An antibody Fv against a CENP-V/GFA domain-containing protein

The starting design is an antibody Fv of 228 residues, modelled against a short helix and the neighbouring strands and loops of a CENP-V/GFA domain-containing protein from Alphaproteobacteria. Structures and outcomes here are all computed, not measured in an assay.

Target sequence: MPKFSGSCLCGKIKLRGNGNINVSPNCHCADCRRATGAVYATMLFITEDQVEIEGTPSTFHHKSDRGSDMEKCFCSNCGSQVFGRNSSRPGILSLRAGIIDQTELINPTVNVFLSSKVTSTPINNQLPAYDKMPN

Starting design: VH: EVQLVESGGGLVQPGGSLRLSCATSGYLDSIIFMHWVRQAPGKGLEWVASIYVESGTTNYNQRFKGRFTISLDKSKRTAYLQMNSLRAEDTAVYYCASTQRLNKYYWGQGTLVTVSS VL: DIQMTQSPSSLSASVGDRVTITCRASQSVSDFFINFLHWYQQKPGKAPKVLISYVDDLQSGVPSRFSGSGSGTDFTLTISSLQPEDFATYYCQHRVVGHWTFGQGTKVEIK

Numbering is sequential along each chain. Binder residues are marked VH or VL, and unmarked residues are the target's. The design centres on the acidic helix residues E48 and D49. VH Y105, VL Y54 and the backbone of VH L102 and VH N103 hydrogen-bond to D49, while VH Y52 and VH R101 engage E48. In CDR-L1, VL F32 lies on a hydrophobic patch around V23 and F45, and VL D31 forms a salt bridge with R89. Each trial is compared with the baseline, the best design up to that point.

Trial 1 combines VL F32Y and VL I34L. The phenylalanine touches V23, F45, R89 and M133, and the isoleucine only grazes V23, F45 and I46. So changed, the Fv is predicted to bind about as before, and the baseline stays. The tyrosine covers much the same patch, adding V110 and P134, while VL F33 picks up F45 and R89. The leucine makes no lasting contact. One aromatic ring seems to stand in for the other.

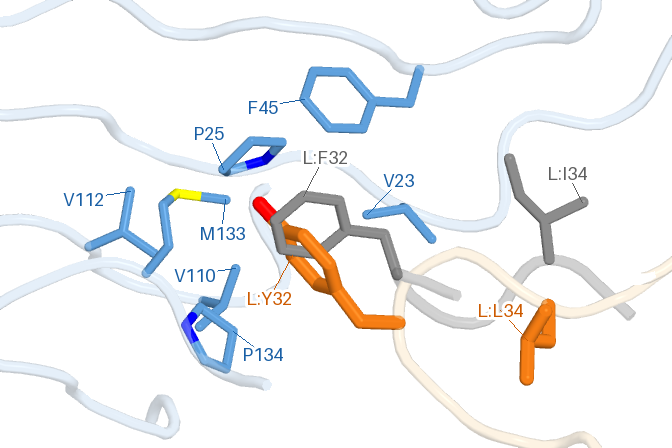
VL F32Y and VL I34L near V23, F45 and M133, with old side chains gray, new ones orange and target residues blue. Dashes in these pictures mark polar contacts in a single prediction; only those that persist from model to model count as bonds in the text.

Trial 2 is VH L102T in CDR-H3, where leucine rests against V51 and E52 and bonds to D49 backbone to backbone. The variant shows a loss in predicted affinity and is dropped. It cannot be placed reliably, so its contacts are unknown. Threonine, shorter and more polar, probably covers this strand less well.

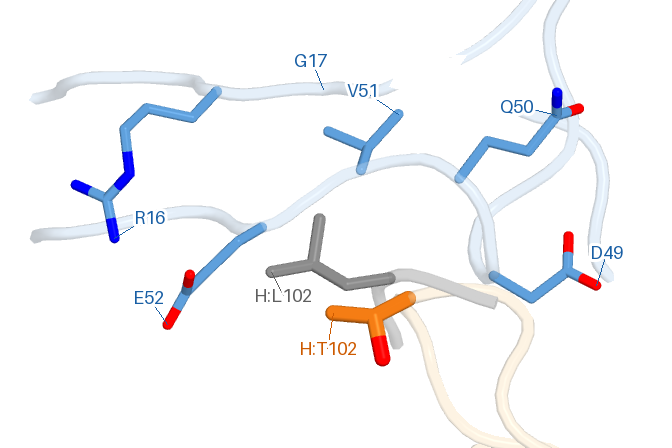
VH L102T, overlaid on the earlier pose, near D49, V51 and E52.

Trial 3 pairs VH Y105T with VL Y54D. Both tyrosines hydrogen-bond to D49, and the VL one, in CDR-L2, also bonds to T47 and touches Q50. For this variant, we'd expect binding far weaker than the baseline's, and it is set aside. No dependable arrangement emerges. Losing the tyrosines and bringing a carboxylate near D49 are both plausible causes.

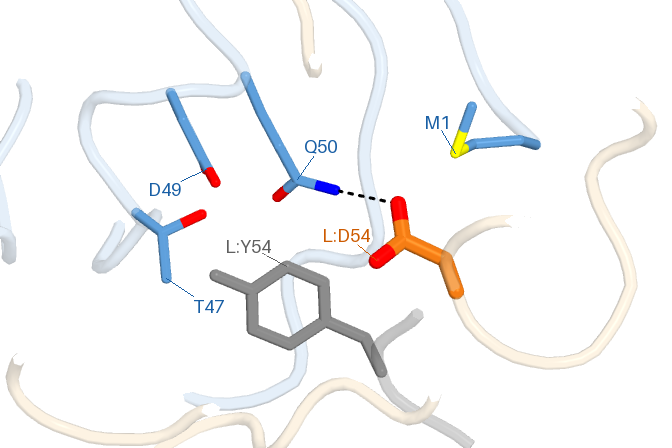
VL Y54D beside T47, D49 and Q50.

Trial 4 makes VH Y52L and VL I34W. The CDR-H2 tyrosine hydrogen-bonds to E48 and R85 and lies against P90 and G91, while the isoleucine skims the hydrophobic patch. The predicted effect on binding is strongly unfavorable, and neither substitution is kept. The variant's position is uncertain. Leucine offers E48 no polar partner and tryptophan may be too bulky, but their effects cannot be separated.

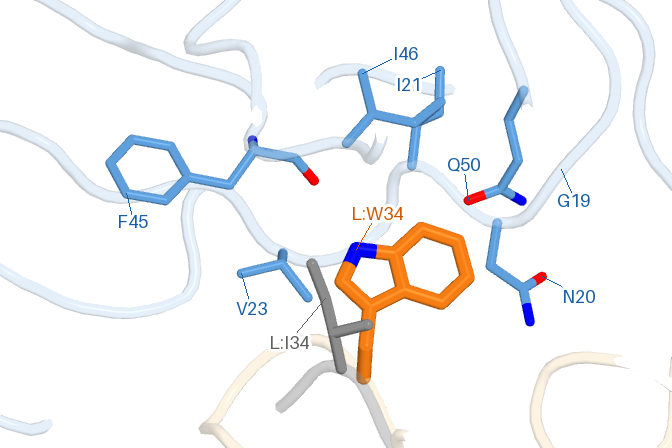
VL I34W, overlaid on the earlier pose, near V23, F45 and I46.

Trial 5 changes CDR-H3 with VH L102H and VH Y105S. The leucine contacts D49, V51 and E52, and the tyrosine bonds to D49. Against the target, the pair makes for a much worse predicted binder, so the baseline holds. There is no trustworthy complex to inspect. Serine is probably too short to reach D49, and histidine may be a poor match for leucine's nonpolar shape.

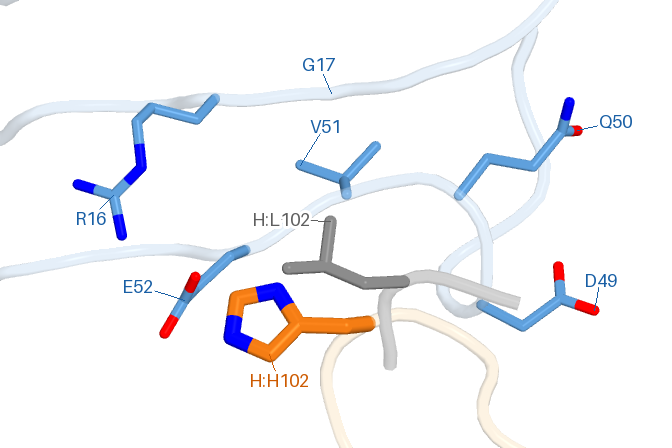
VH L102H, overlaid on the earlier pose, near D49, V51 and E52.

Trial 6 brings VH Y52R and VL F36L. The tyrosine bonds to E48 and R85, and the CDR-L1 phenylalanine touches T47 and I92. With these substitutions, the Fv is predicted to bind far more readily, and it becomes the baseline. The arginine forms a salt bridge with E48, while the leucine has no consistent contact. VH L102 gains G17 and a backbone hydrogen bond to N18, and VH E54 no longer sits near the like-charged E71. Better charge matching may explain the gain, though neither substitution is tested alone.

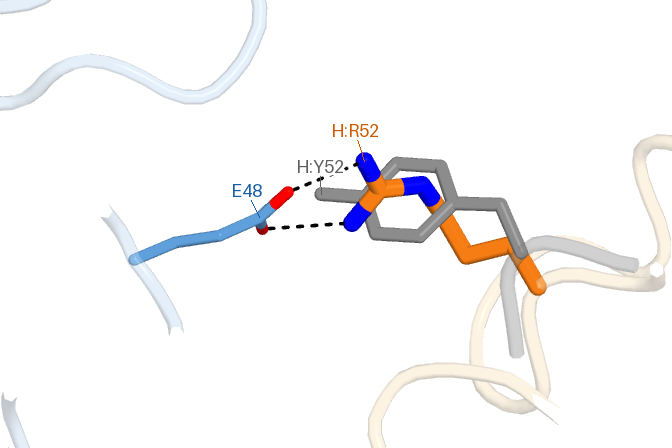
VH Y52R beside E48, with the old binder overlaid on the new pose.

Trial 7 is VL F32A. In the current baseline, this ring touches V23, P25, F45, R89, V112, M133 and P134. The variant shows a gain in computed affinity and is carried forward. Alanine sits against F45, R89 and I92, while VL F33 reaches V112 and M133 and VL I34 gains I46. A small residue apparently lets its neighbours settle onto the patch, which would also fit the lack of benefit from tyrosine here. A side chain with many contacts can still be worth shrinking.

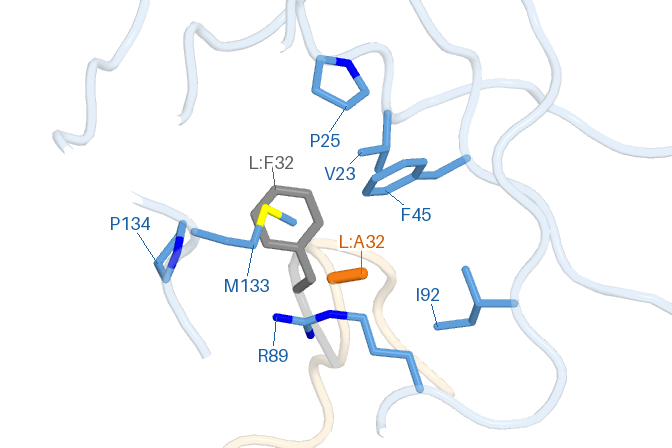
VL F32A with V23, F45, R89, I92 and M133.

Trial 8 joins VH L102Y and VL D57N. The leucine now lies along R16, G17, N18, V51 and E52, with backbone bonds to N18 and D49. The CDR-L2 aspartate touches G19 and bonds to the backbone of N20. We'd expect this variant to bind much more weakly than the baseline, and it is discarded. The Fv shifts on the target: the tyrosine moves to E48, the asparagine to T47, and VH R52 trades its salt bridge with E48 for one with D69. The ring may not fit where leucine does, although the VL substitution could contribute.

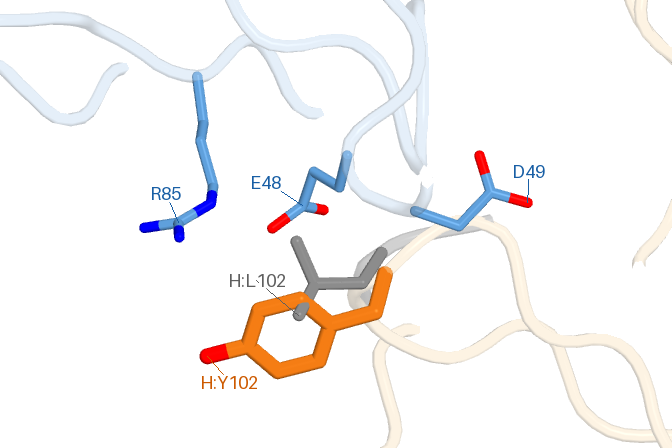
VH L102Y near E48, D49 and R85, with the old binder overlaid on the new pose.

Trial 9 introduces VH R101K and VL F33W. The CDR-H3 arginine now touches E52, and the phenylalanine meets V23, V110, V112, Y130, M133 and P134. Evaluated for predicted binding, the pair is favorable, and both enter the baseline. Lysine keeps the E52 contact, and tryptophan holds most of the patch, gaining F45 and giving up V112. VL I34 loses V23, and VL D56 loses a hydrogen bond to N22. The larger ring may fill the hydrophobic surface better, but the gain belongs to the pair.

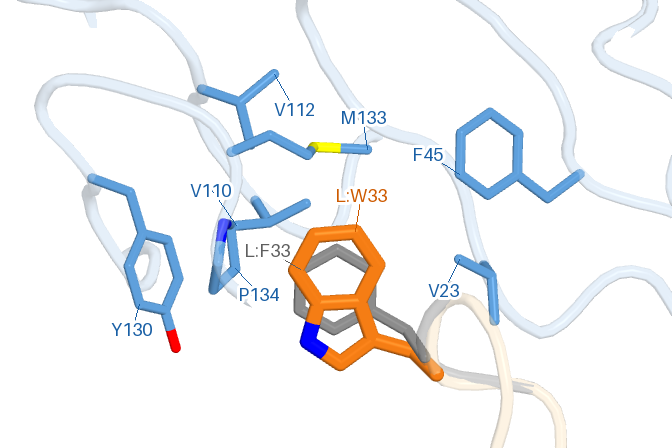
VL F33W among V23, F45, V110, Y130, M133 and P134.

Trial 10 replaces two aspartates, through VL D31L and VL D56N. The first touches I92 and forms a salt bridge with R89, and the second hydrogen-bonds to N20. Against the target, this makes for an essentially unchanged binder in the prediction, and the baseline stands. Leucine still lies against R89 and I92, and asparagine keeps the bond to N20, though VL I34 loses I46. Neither charge appears essential, perhaps because nonpolar contact and a neutral hydrogen bond serve about as well.

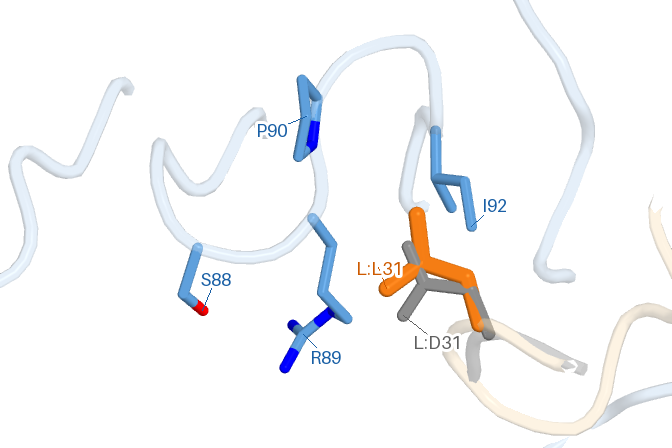
VL D31L beside S88, R89, P90 and I92.

Trial 11 tests VH Y105H with VL I34F. The tyrosine leans on D49 and bonds to it, and the isoleucine is now seated against F45, I46, T47 and I92. The Fv is now expected to bind far less readily, so neither is adopted. Its placement is unresolved. Histidine may fall short of D49, and phenylalanine may crowd its site, as suspected for tryptophan there.

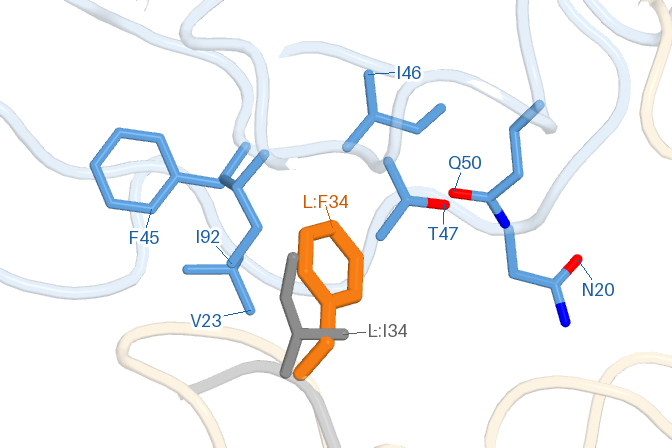
VL I34F, overlaid on the earlier pose, near F45, I46, T47 and I92.

Trial 12 is VL Y54G, at the tyrosine that hydrogen-bonds to T47 and D49 and touches Q50. The variant shows a large loss in modelled affinity and is dropped. It has no well-defined complex, but a lone substitution does tie the loss to this position. Glycine removes both ring and hydroxyl and may loosen the loop, any of which could be responsible.

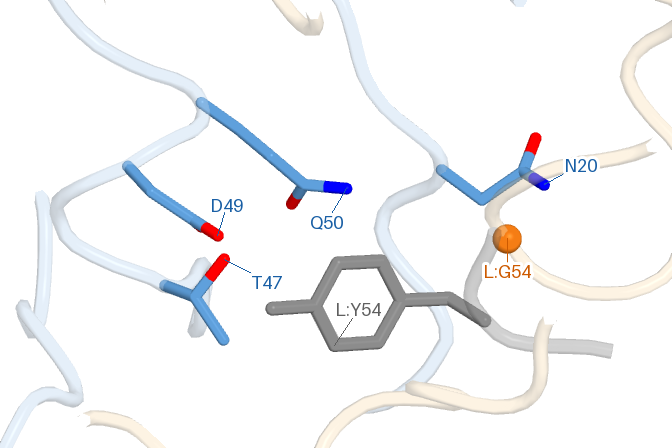
VL Y54G beside N20, T47, D49 and Q50.

Trial 13 combines VH Y105L and VL R95N. The tyrosine bonds to D49, which the CDR-L3 arginine only brushes. For this variant, we'd expect binding well below the baseline's, and it goes no further. Its contacts cannot be read with confidence. Leucine's side chain cannot hydrogen-bond, and removing the arginine may also deprive D49 of a nearby positive charge.

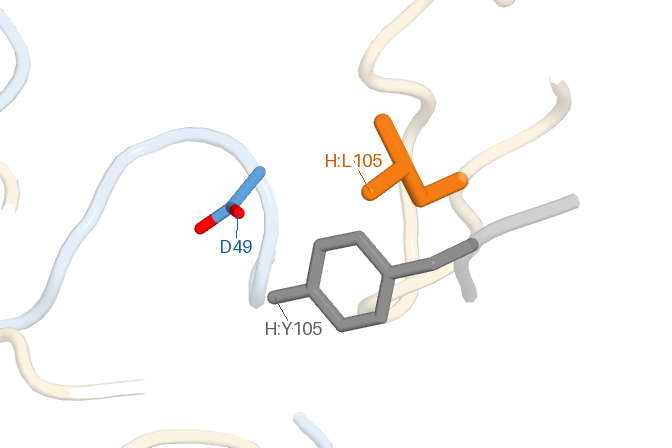
VH Y105L beside D49.

Trial 14 makes VH N103D and VH Y105F. The asparagine touches N18 and shares a backbone hydrogen bond with D49, also the tyrosine's partner. The call on predicted binding is strongly unfavorable, and the baseline remains. The variant finds no convincing position on the target. Phenylalanine keeps the ring but lacks the hydroxyl, and aspartate adds negative charge near D49, so either could be the cause.

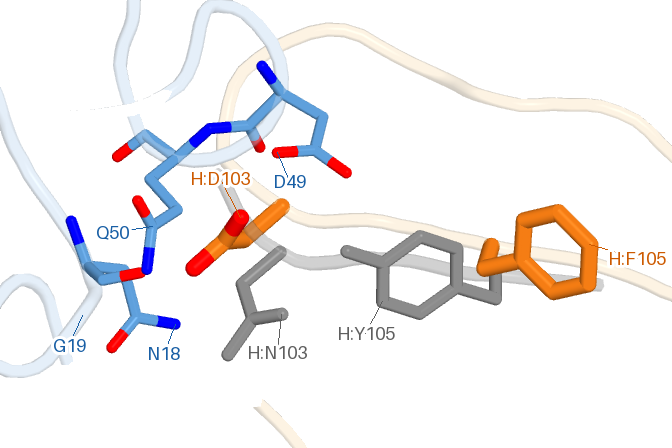
VH N103D and VH Y105F, overlaid on the earlier pose, near N18, G19, D49 and Q50.

The best design is the one from trial 9, carrying VH Y52R, VH R101K, VL F32A, VL F33W and VL F36L. It is predicted to bind far better than the starting design, and its interface is modelled with confidence.

Final design: VH: EVQLVESGGGLVQPGGSLRLSCATSGYLDSIIFMHWVRQAPGKGLEWVASIRVESGTTNYNQRFKGRFTISLDKSKRTAYLQMNSLRAEDTAVYYCASTQKLNKYYWGQGTLVTVSS VL: DIQMTQSPSSLSASVGDRVTITCRASQSVSDAWINLLHWYQQKPGKAPKVLISYVDDLQSGVPSRFSGSGSGTDFTLTISSLQPEDFATYYCQHRVVGHWTFGQGTKVEIK

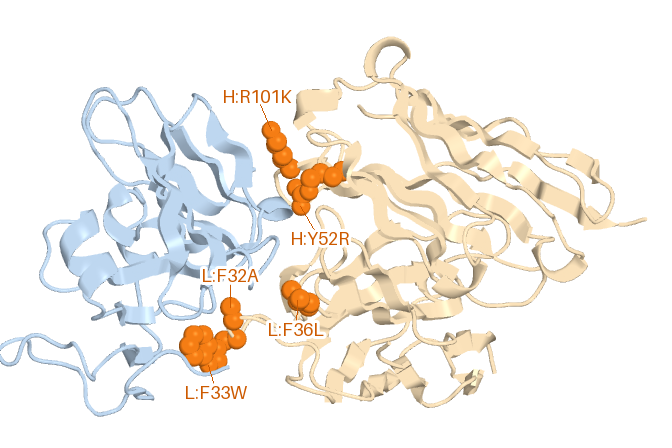
The whole final complex, with the target pale blue, the binder pale orange and side chains that differ from the start as orange spheres.

The predictions favor a binder that surrounds D49 with hydrogen bonds, from tyrosines at VL 54 and VH 105 and from the CDR-H3 backbone. The evidence for VL Y54 is direct, whereas VH Y105 is only ever replaced alongside another residue, always with a large predicted loss. They also favor leucine at VH 102 against V51 and E52, and arginine at VH 52 facing E48, which arrives together with leucine at VL 36.

On the hydrophobic surface around V23, F45 and M133, the preferred arrangement is a small residue at VL 32, a large aromatic at VL 33 and an aliphatic residue at VL 34. The charges at VL 31 and VL 56 look optional. The predictions argue against removing the tyrosines at D49 or replacing VH L102 and, less certainly, against aromatic bulk at VL 34 and new negative charge near the acidic helix.